Designing a minibinder against thioredoxin-dependent peroxiredoxin

A phenylalanine on a surface strand, with a valine and positively charged side chains nearby, marks this site on thioredoxin-dependent peroxiredoxin, an enzyme that reduces peroxides. The binder is a helical protein of 89 residues. All structures and binding changes here are computed, not measured in the lab.

Target sequence: MINSSEELEVGQEAPDFTLTDATGATRTLSELRGTPAIVYFYPAAFTPGCTTEACDFRDNLGAFQSAGYVVLGISPDPASRLAEFADAEQLSFPLLSDEDAATAKAWGAWGQKTVNGRTFDGVIRSTIVVDAEGVVSAVEYNVDPNGHVARLREALAVGSGGSE

Starting binder: ESVEELLAKAKERAIDFFEEFVRKVLKNPDVYKNEKNRFKAIKEAMAKDFLKEYRENGGGEDGLSDEELLKKLKKVVEEVKEDFMKFLQ

Here is the predicted structure of the unmutated complex.
């Protein structure tokens, strides 16, 4: 069983953040008003699930953008490691560095996991959608990275990405 | 010592190993990148070490060959590894 920090609820205002991305630029959530955002949290760059999830977002980015969404990935990795990850996997959406996990904690994406009786604290893989007004419009905690992006597109009624 | 006790010991030692590995990865994810390709060799070495200790401690009245025991030991280690690797996904 996974225990997490307090999960966000649909209808609440999403907590703001200002984080450094892989290029060294800062990104502030409240500056995105007018544009809905898909904000996903993952434990660590270069691990298999995180790589699968990021590559699936990369491969579907056009569809999300055509539907009006910005995609942001957040992890505790330092920005330099995120730059390496983006380069290695050709990721073109912002990856944000949350080294102290303060944003993950504020967003309910931090918790305790138990594996074979051993307990770990860390990021809980999560996807939260924030509408153009800054309000949480969808939440998914404890995400299975395999097939996640396809399921998210279906849930958000995001069409094929070709737009042509 | 029974085969069941052998497998329980192997499980616990595999848990200790993979717990430490996960804690290292959480501090520095490059540990996973650098070490992931060694898991097959680690599993084989662990299984051989457990079988050697079992036979040296008088184990062998179970009717199972070394090959059969190694297969069981590798399975235990693999299952533990898979549980911990799911945590990193």
């Amino acid at each position: 069983m996974i225990n997490s920090s307090e999960e966000l609820e649909v209808g609440q205002e999403a907590p703001d953040f200002t984080l450094t991305d892989a290029t060294g630029a800062t990104r502030t959530l409240s500056e995105l008003r007018g544009t809905p955002a898909i904000v996903y949290f993952y434990p660590a760059a270069f691990t298999p699930g995180c790589t699968t999830e990021a590559c699936d977002f990369r491969d579907n980015l056009g569809a999300f953008q055509s539907a009006g969404y910005v995609v942001l990935g957040i992890s505790p990795d330092p920005a330099s490691r995120l730059a390496e990850f983006a380069d290695a996997e050709q990721l073109s959406f912002p990856l944000l560095s949350d080294e102290d996990a303060a944003t993950a904690k504020a967003w309910g994406a931090w918790g305790q996991k138990t594996v074979n009786g051993r307990t770990f604290d860390g990021v809980i893989r999560s996807t939260i959608v924030v509408d153009a007004e800054g309000v949480v419009s969808a939440v998914e905690y404890n995400v299975d990275p395999n097939g996640h992006v396809a399921r998210l597109r279906e849930a958000l009624a995001v069409g094929s990405g070709g737009s042509e | 010592e029974s085969v069941e006790e052998l497998l329980a010991k192997a499980k616990e030692r595999a848990i200790d190993f993979f717990e430490e590995f996960v804690r290292k990865v959480l501090k520095n994810p490059d540990v996973y990148k650098n070490e992931k390709n060694r898991f097959k060799a680690i599993k084989e070495a662990m299984a051989k070490d457990f079988l050697k200790e079992y036979r040296e401690n008088g184990g062998g009245e179970d009717g199972l060959s070394d090959e059969e025991l190694l297969k069981k030991l590798k399975k235990v280690v693999e299952e533990v590894k898979e549980d911990f690797m799911k945590f990193l996904q």

At the start, the binder's first and third helices meet target Phe120 and its neighbors, while the second lies by target Thr47, Pro48 and Arg81. Each step mutates the running best, initially this design, and is compared with it.

1. What does Val80Gln + Gln89Val do to the binder? Predicted affinity falls. Binder Gln80 turns a faint contact with target Asn116 into a hydrogen bond, while Val89 still rests on target Gly49 and keeps the backbone hydrogen bond to target Arg125. These contacts do not explain the decline, and the starting design stays.

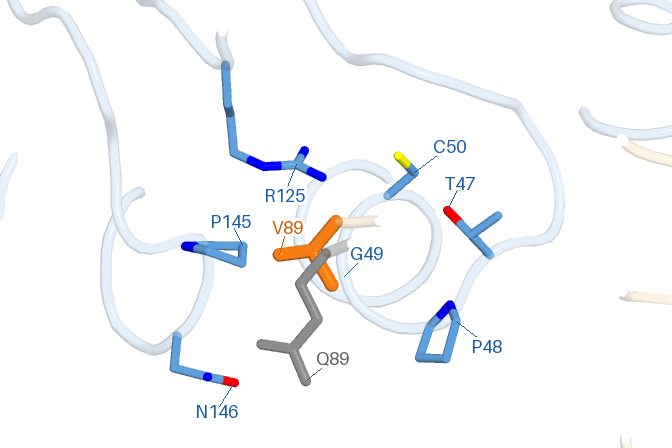
Gln89Val near target Gly49 and Arg125, with the old side chain gray, the new one orange and target residues blue. Dashes in these pictures mark polar contacts in a single prediction; the discussion ignores those that don't recur across predictions.

2. How does Pro29Gly + Lys33Arg fare? Predicted affinity rises sharply, and both mutations are carried forward. Binder Pro29 lay against target Arg81, whereas Gly29 skims target Ala44 through Thr47. Arg33 rests on target Phe46, which Lys33 only grazed. Binder Asn28 now leans on target Arg81, and binder Asp30 loses its salt bridge there. Removing the rigid proline may let the second helix settle differently, though neither mutation is tested alone.

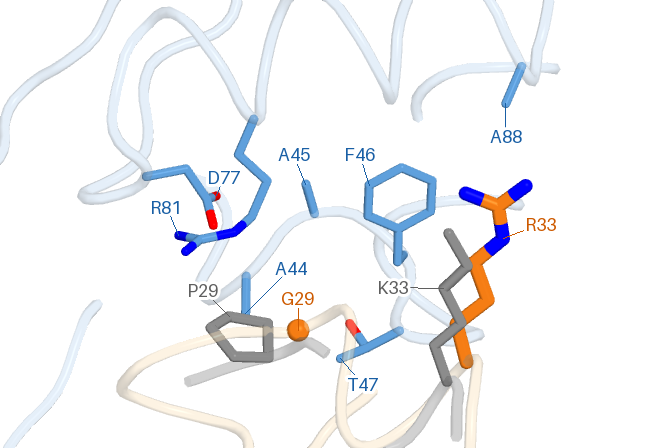
Pro29Gly + Lys33Arg beside target Ala44, Ala45, Phe46, Thr47 and Arg81.

3. What follows from Asp30Gln + Phe87Glu + Leu88Phe? The calculation favors it, and it becomes the running best. Binder Gln30 hydrogen-bonds to target Glu84, where Asp30 put like charges together. Glu87 gives up target Phe120 but forms a salt bridge and a backbone hydrogen bond with target Lys113. Phe88 covers target Lys113, Val115 and Phe120, while Leu88 only brushed target Thr47 and Arg125. Better charge matching, with an aromatic ring still on the greasy patch, plausibly explains the gain.

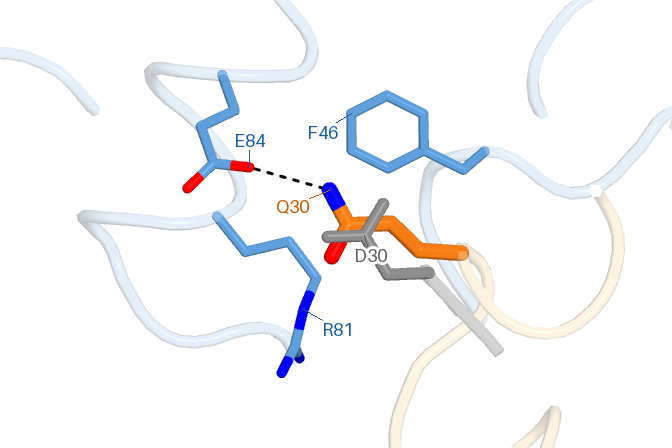
Asp30Gln with target Phe46, Arg81 and Glu84.

4. Where does Arg23Tyr + Phe84Ala + Glu87Val lead? Predicted affinity falls steeply. In the first helix, binder Tyr23 keeps the arginine's contacts with target Thr119 and Phe120. In the third, Ala84 is too short to reach target Phe120, Val87 cannot form the salt bridge to target Lys113, and Asp83 loses its hydrogen bond to target Asn116. The third-helix losses are the likelier cause.

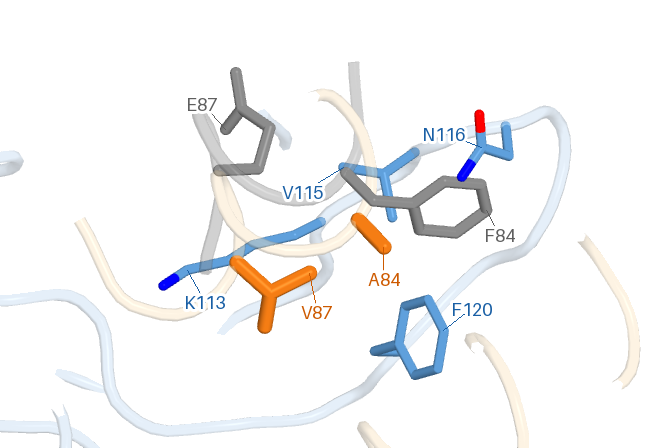
Glu87Val + Phe84Ala facing target Lys113, Val115, Asn116 and Phe120.

5. What about Glu19Ala + Gln30Asp + Glu87Phe? It is strongly disfavored by the calculation. Binder Ala19 still touches target Arg118 and Phe120, but without the salt bridge to the arginine. Asp30 again sets a negative charge near target Glu84, and Phe87 trades the salt bridge with target Lys113 for nonpolar contact. Each mutation worsens the charge pairing, so all may contribute.

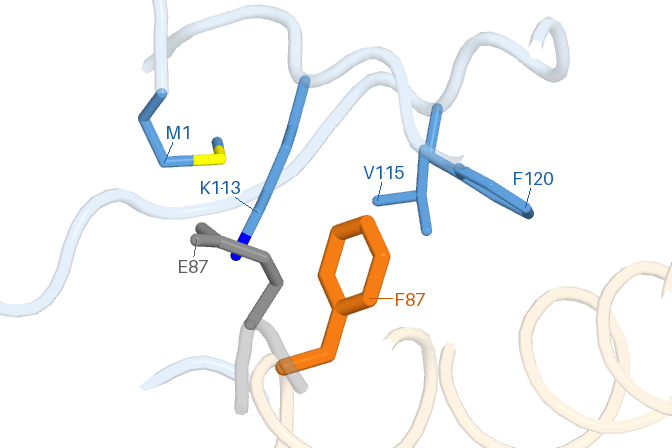
Glu87Phe near target Lys113, Val115 and Phe120.

6. How does the binder respond to Ile15Asn + Gln30Tyr + Tyr32Phe? Its predicted affinity drops a long way. Binder Asn15 adds a hydrogen bond to target Asn116, but Tyr30 abandons target Phe46 and Glu84, and Phe32, lacking the tyrosine hydroxyl, leaves target Thr47 and Pro48. Binder Asn28 also lets go of target Arg81. Loosening around the second helix seems to outweigh the new bond.

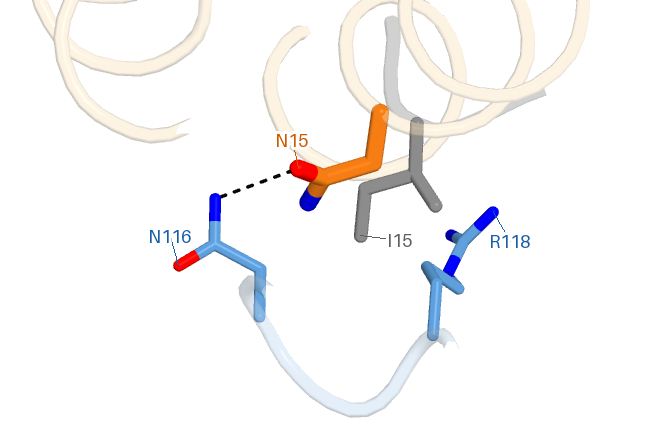
Ile15Asn beside target Asn116 and Arg118.

7. What comes of Phe84Tyr + Glu87Leu? The calculation weighs heavily against it. Binder Tyr84 holds target Val115 and Phe120, but both it and binder Asp83 lose contact with target Asn116. Leu87 lies against target Lys113 without pairing with its charge. Binder Arg33 gains polar contacts, including a salt bridge to target Glu89, which apparently cannot compensate.

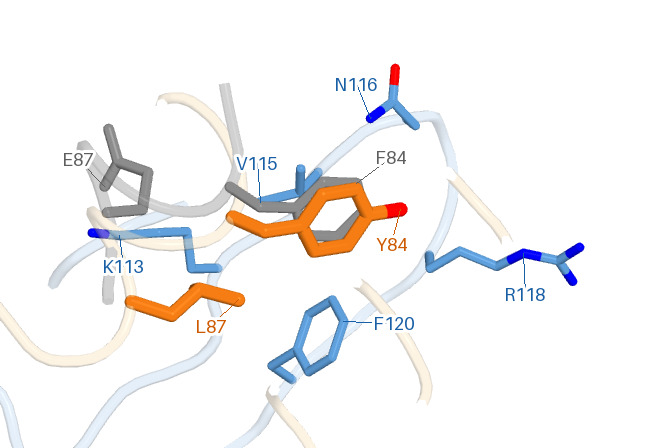
Phe84Tyr + Glu87Leu with target Lys113, Val115, Asn116 and Phe120.

8. How does Phe84Leu + Glu87Gln compare? Predicted affinity is much lower. The model cannot place this binder reliably, so its new contacts are unknown. The mutations look conservative, but they remove the ring that met target Val115 and Phe120 and the charge that paired with target Lys113.

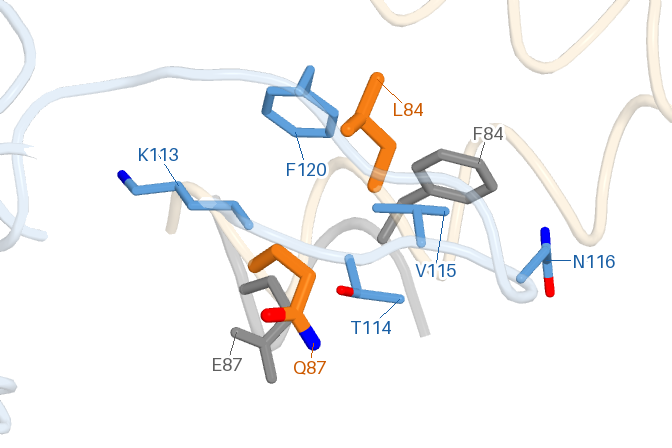
Phe84Leu + Glu87Gln near target Lys113, Val115, Asn116 and Phe120.

9. What happens with Lys11Thr + Asn28Glu + Phe88Asp? It is heavily disfavored by the calculation, and its position on the target is uncertain. Binder Lys11 only grazed target Asn116, whereas Asn28 hydrogen-bonded to target Arg81 and Phe88 covered target Val115 and Phe120. A short, charged aspartate probably suits that nonpolar surface poorly.

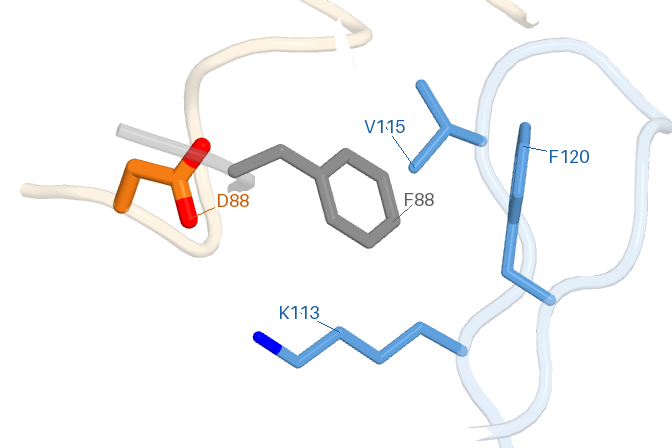
Phe88Asp, laid onto the earlier design's pose, with target Lys113, Val115 and Phe120.

10. What is the effect of Gln30Glu + Phe84Tyr + Glu87Phe? Predicted affinity plunges, and no dependable binding arrangement emerges. Judging from the running best, binder Glu30 would bring a negative charge back toward target Glu84, Tyr84 would add a hydroxyl by the greasy patch, and Phe87 would forfeit the salt bridge to target Lys113.

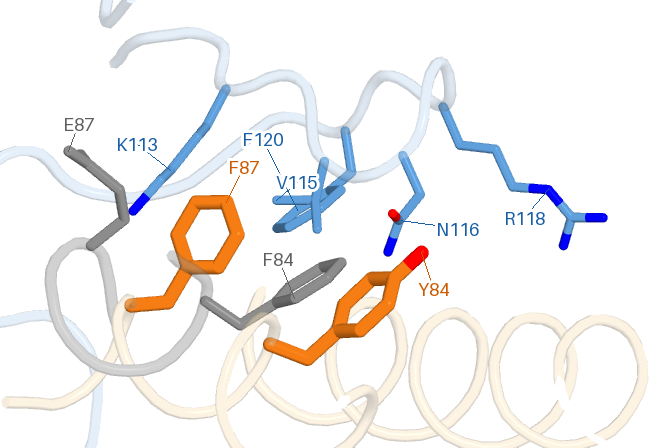
Phe84Tyr + Glu87Phe beside target Lys113, Val115, Asn116 and Phe120.

11. How does Ile15Val + Leu26Met + Tyr32Lys turn out? The calculation strongly disfavors it. Binder Val15 keeps contact with target Asn116 and Arg118, and Met26, like the leucine, only skims target Phe120. Lys32, however, loses target Thr47 and Pro48, while binder Asn28 and Gln30 slip off target Arg81 and Phe46. The resemblance to step 6 suggests that Tyr32 steadies this region.

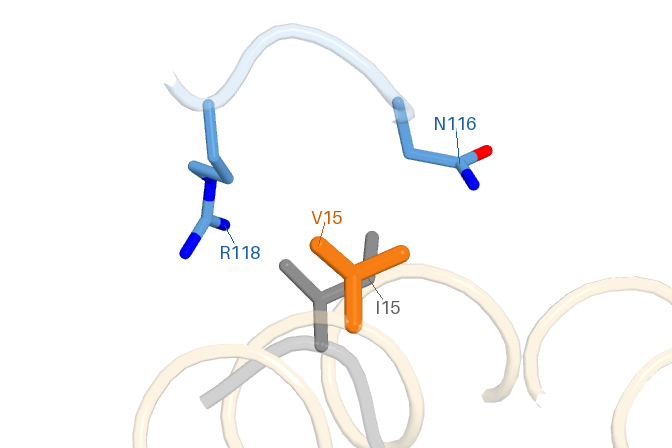
Ile15Val against target Asn116 and Arg118.

12. What does Lys27Ser + Glu44Asp + Phe88Leu bring? Predicted affinity declines. Binder Ser27 retains the backbone hydrogen bond to target Arg81, and binder position 44 makes no lasting target contact either way. Leu88 leaves target Lys113, Val115 and Phe120 for a backbone hydrogen bond with target Gly49, and binder Arg33 gains a salt bridge to target Glu89. The lost aromatic packing is the likeliest cost.

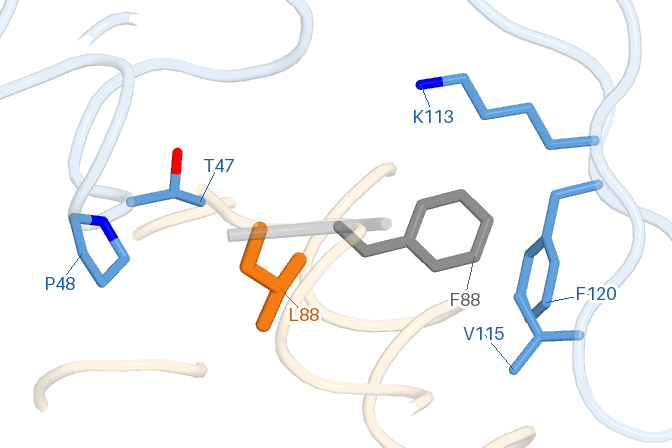
Phe88Leu among target Thr47, Pro48, Lys113, Val115 and Phe120.

13. Where does Ile15Phe + Gln30Ser + Gln89Arg leave the design? It is far less favored by the calculation, with no trustworthy placement. Binder Phe15 might crowd target Asn116 and Arg118, where isoleucine fitted, and Ser30 may be too short to reach target Glu84. Arg89 adds positive charge where the binder's backbone bonded to target Arg125.

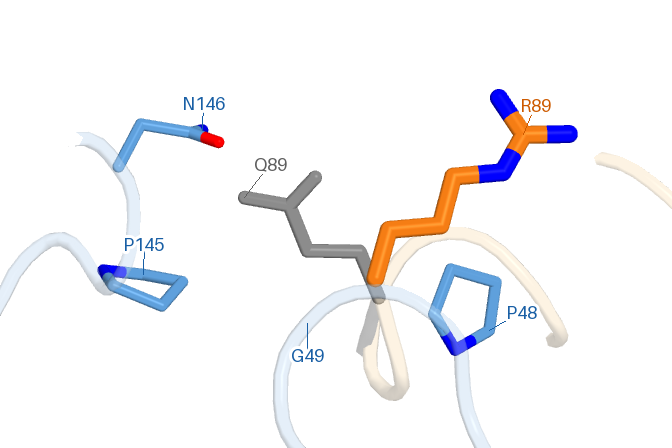
Gln89Arg near target Pro48, Gly49, Pro145 and Asn146.

14. And Lys11Leu + Gly29Tyr + Asp83Leu? Predicted affinity falls markedly, and the model is unsure where the binder sits. Binder Leu11 replaces a marginal contact, but Tyr29 puts a large ring where glycine lay close to target Ala44 through Thr47. Leu83 cannot make the aspartate's side-chain hydrogen bond to target Asn116. Crowding or that lost bond could be responsible.

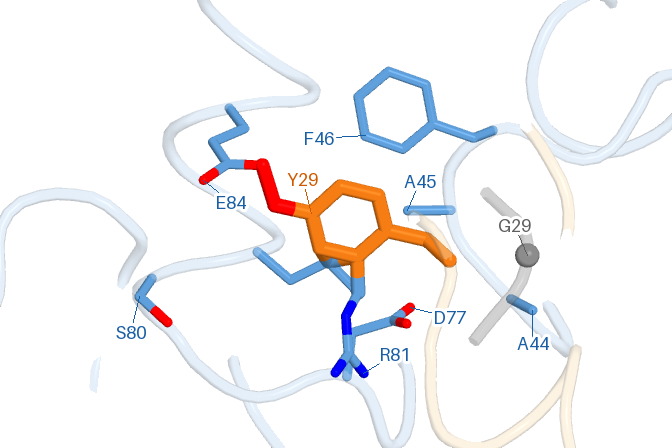
Gly29Tyr by target Ala44, Ala45, Phe46 and Arg81.

15. What results from Glu19Gly + Phe84Ser + Glu87Ser? A large fall in predicted affinity follows, leaving the binding geometry unresolved. The mutations strip away the binder side chains that paired with target Arg118 and Lys113, along with a ring on target Phe120. Glycine may also destabilize the first helix.

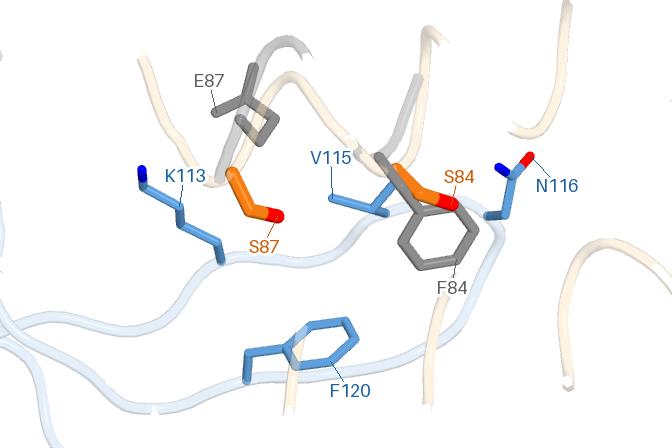
Glu87Ser + Phe84Ser, laid onto the earlier design's pose, with target Lys113, Val115, Asn116 and Phe120.

16. How does Lys11Gly + Tyr32Asp + Phe84Val perform? The calculation disfavors it by a wide margin and finds no reliable fit. Binder Gly11 removes little target contact, but Asp32 and Val84 replace the rings that lay on target Pro48 and Phe120, respectively. Both smaller side chains probably cover those surfaces less well.

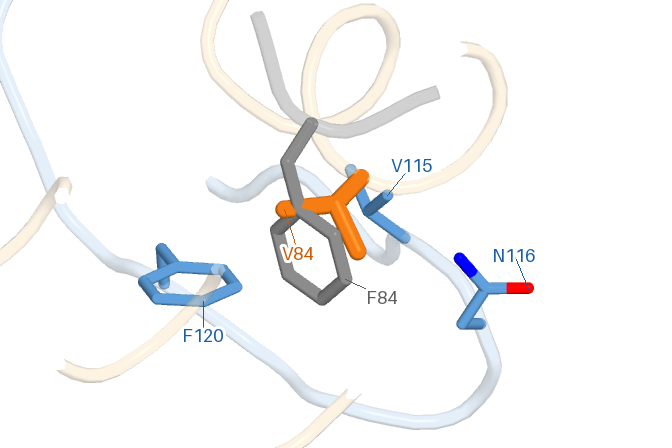
Phe84Val, laid onto the earlier design's pose, near target Val115, Asn116 and Phe120.

The best design overall comes from step 3 and carries Pro29Gly + Asp30Gln + Lys33Arg + Phe87Glu + Leu88Phe. Its predicted affinity is far above that of the start, and its interface is modelled with confidence.

Final binder: ESVEELLAKAKERAIDFFEEFVRKVLKNGQVYRNEKNRFKAIKEAMAKDFLKEYRENGGGEDGLSDEELLKKLKKVVEEVKEDFMKEFQ

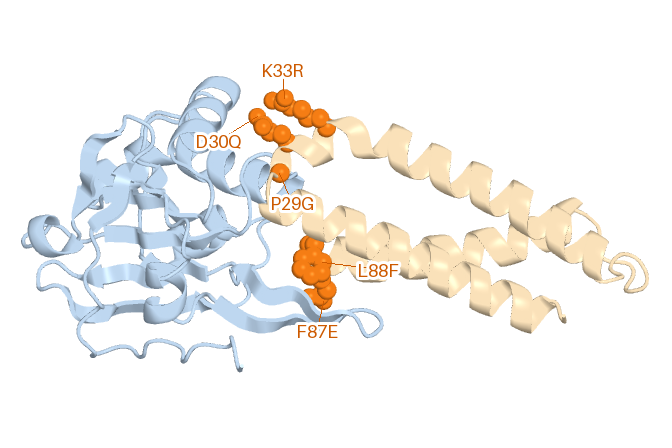
The whole final complex, with the target pale blue, the binder pale orange and side chains that differ from the start as orange spheres.

What does this target want from a binder? Mutations always came in groups, so each position's role is an inference. The predictions favor phenylalanines at binder positions 84 and 88, covering target Val115 and Phe120 together with nearby first-helix side chains such as Val22. Around that patch they favor acids: binder Glu87 for target Lys113, binder Glu12, Asp16 and Glu19 for target Arg118, and binder Asp83 for target Asn116, beside which binder Ile15 packs. Around the second helix they favor Asn28 for target Arg81, a tiny residue at 29, neutral Gln30 for target Glu84, Tyr32 on target Thr47 and Pro48, and possibly Arg33 near target Phe46.

The predictions argue against shrinking those aromatic side chains or changing their hydroxyls, removing the charge at binder position 87, adding bulk at 29, and placing an acid near target Glu84. A new hydrogen bond at the cost of established packing is not expected to pay.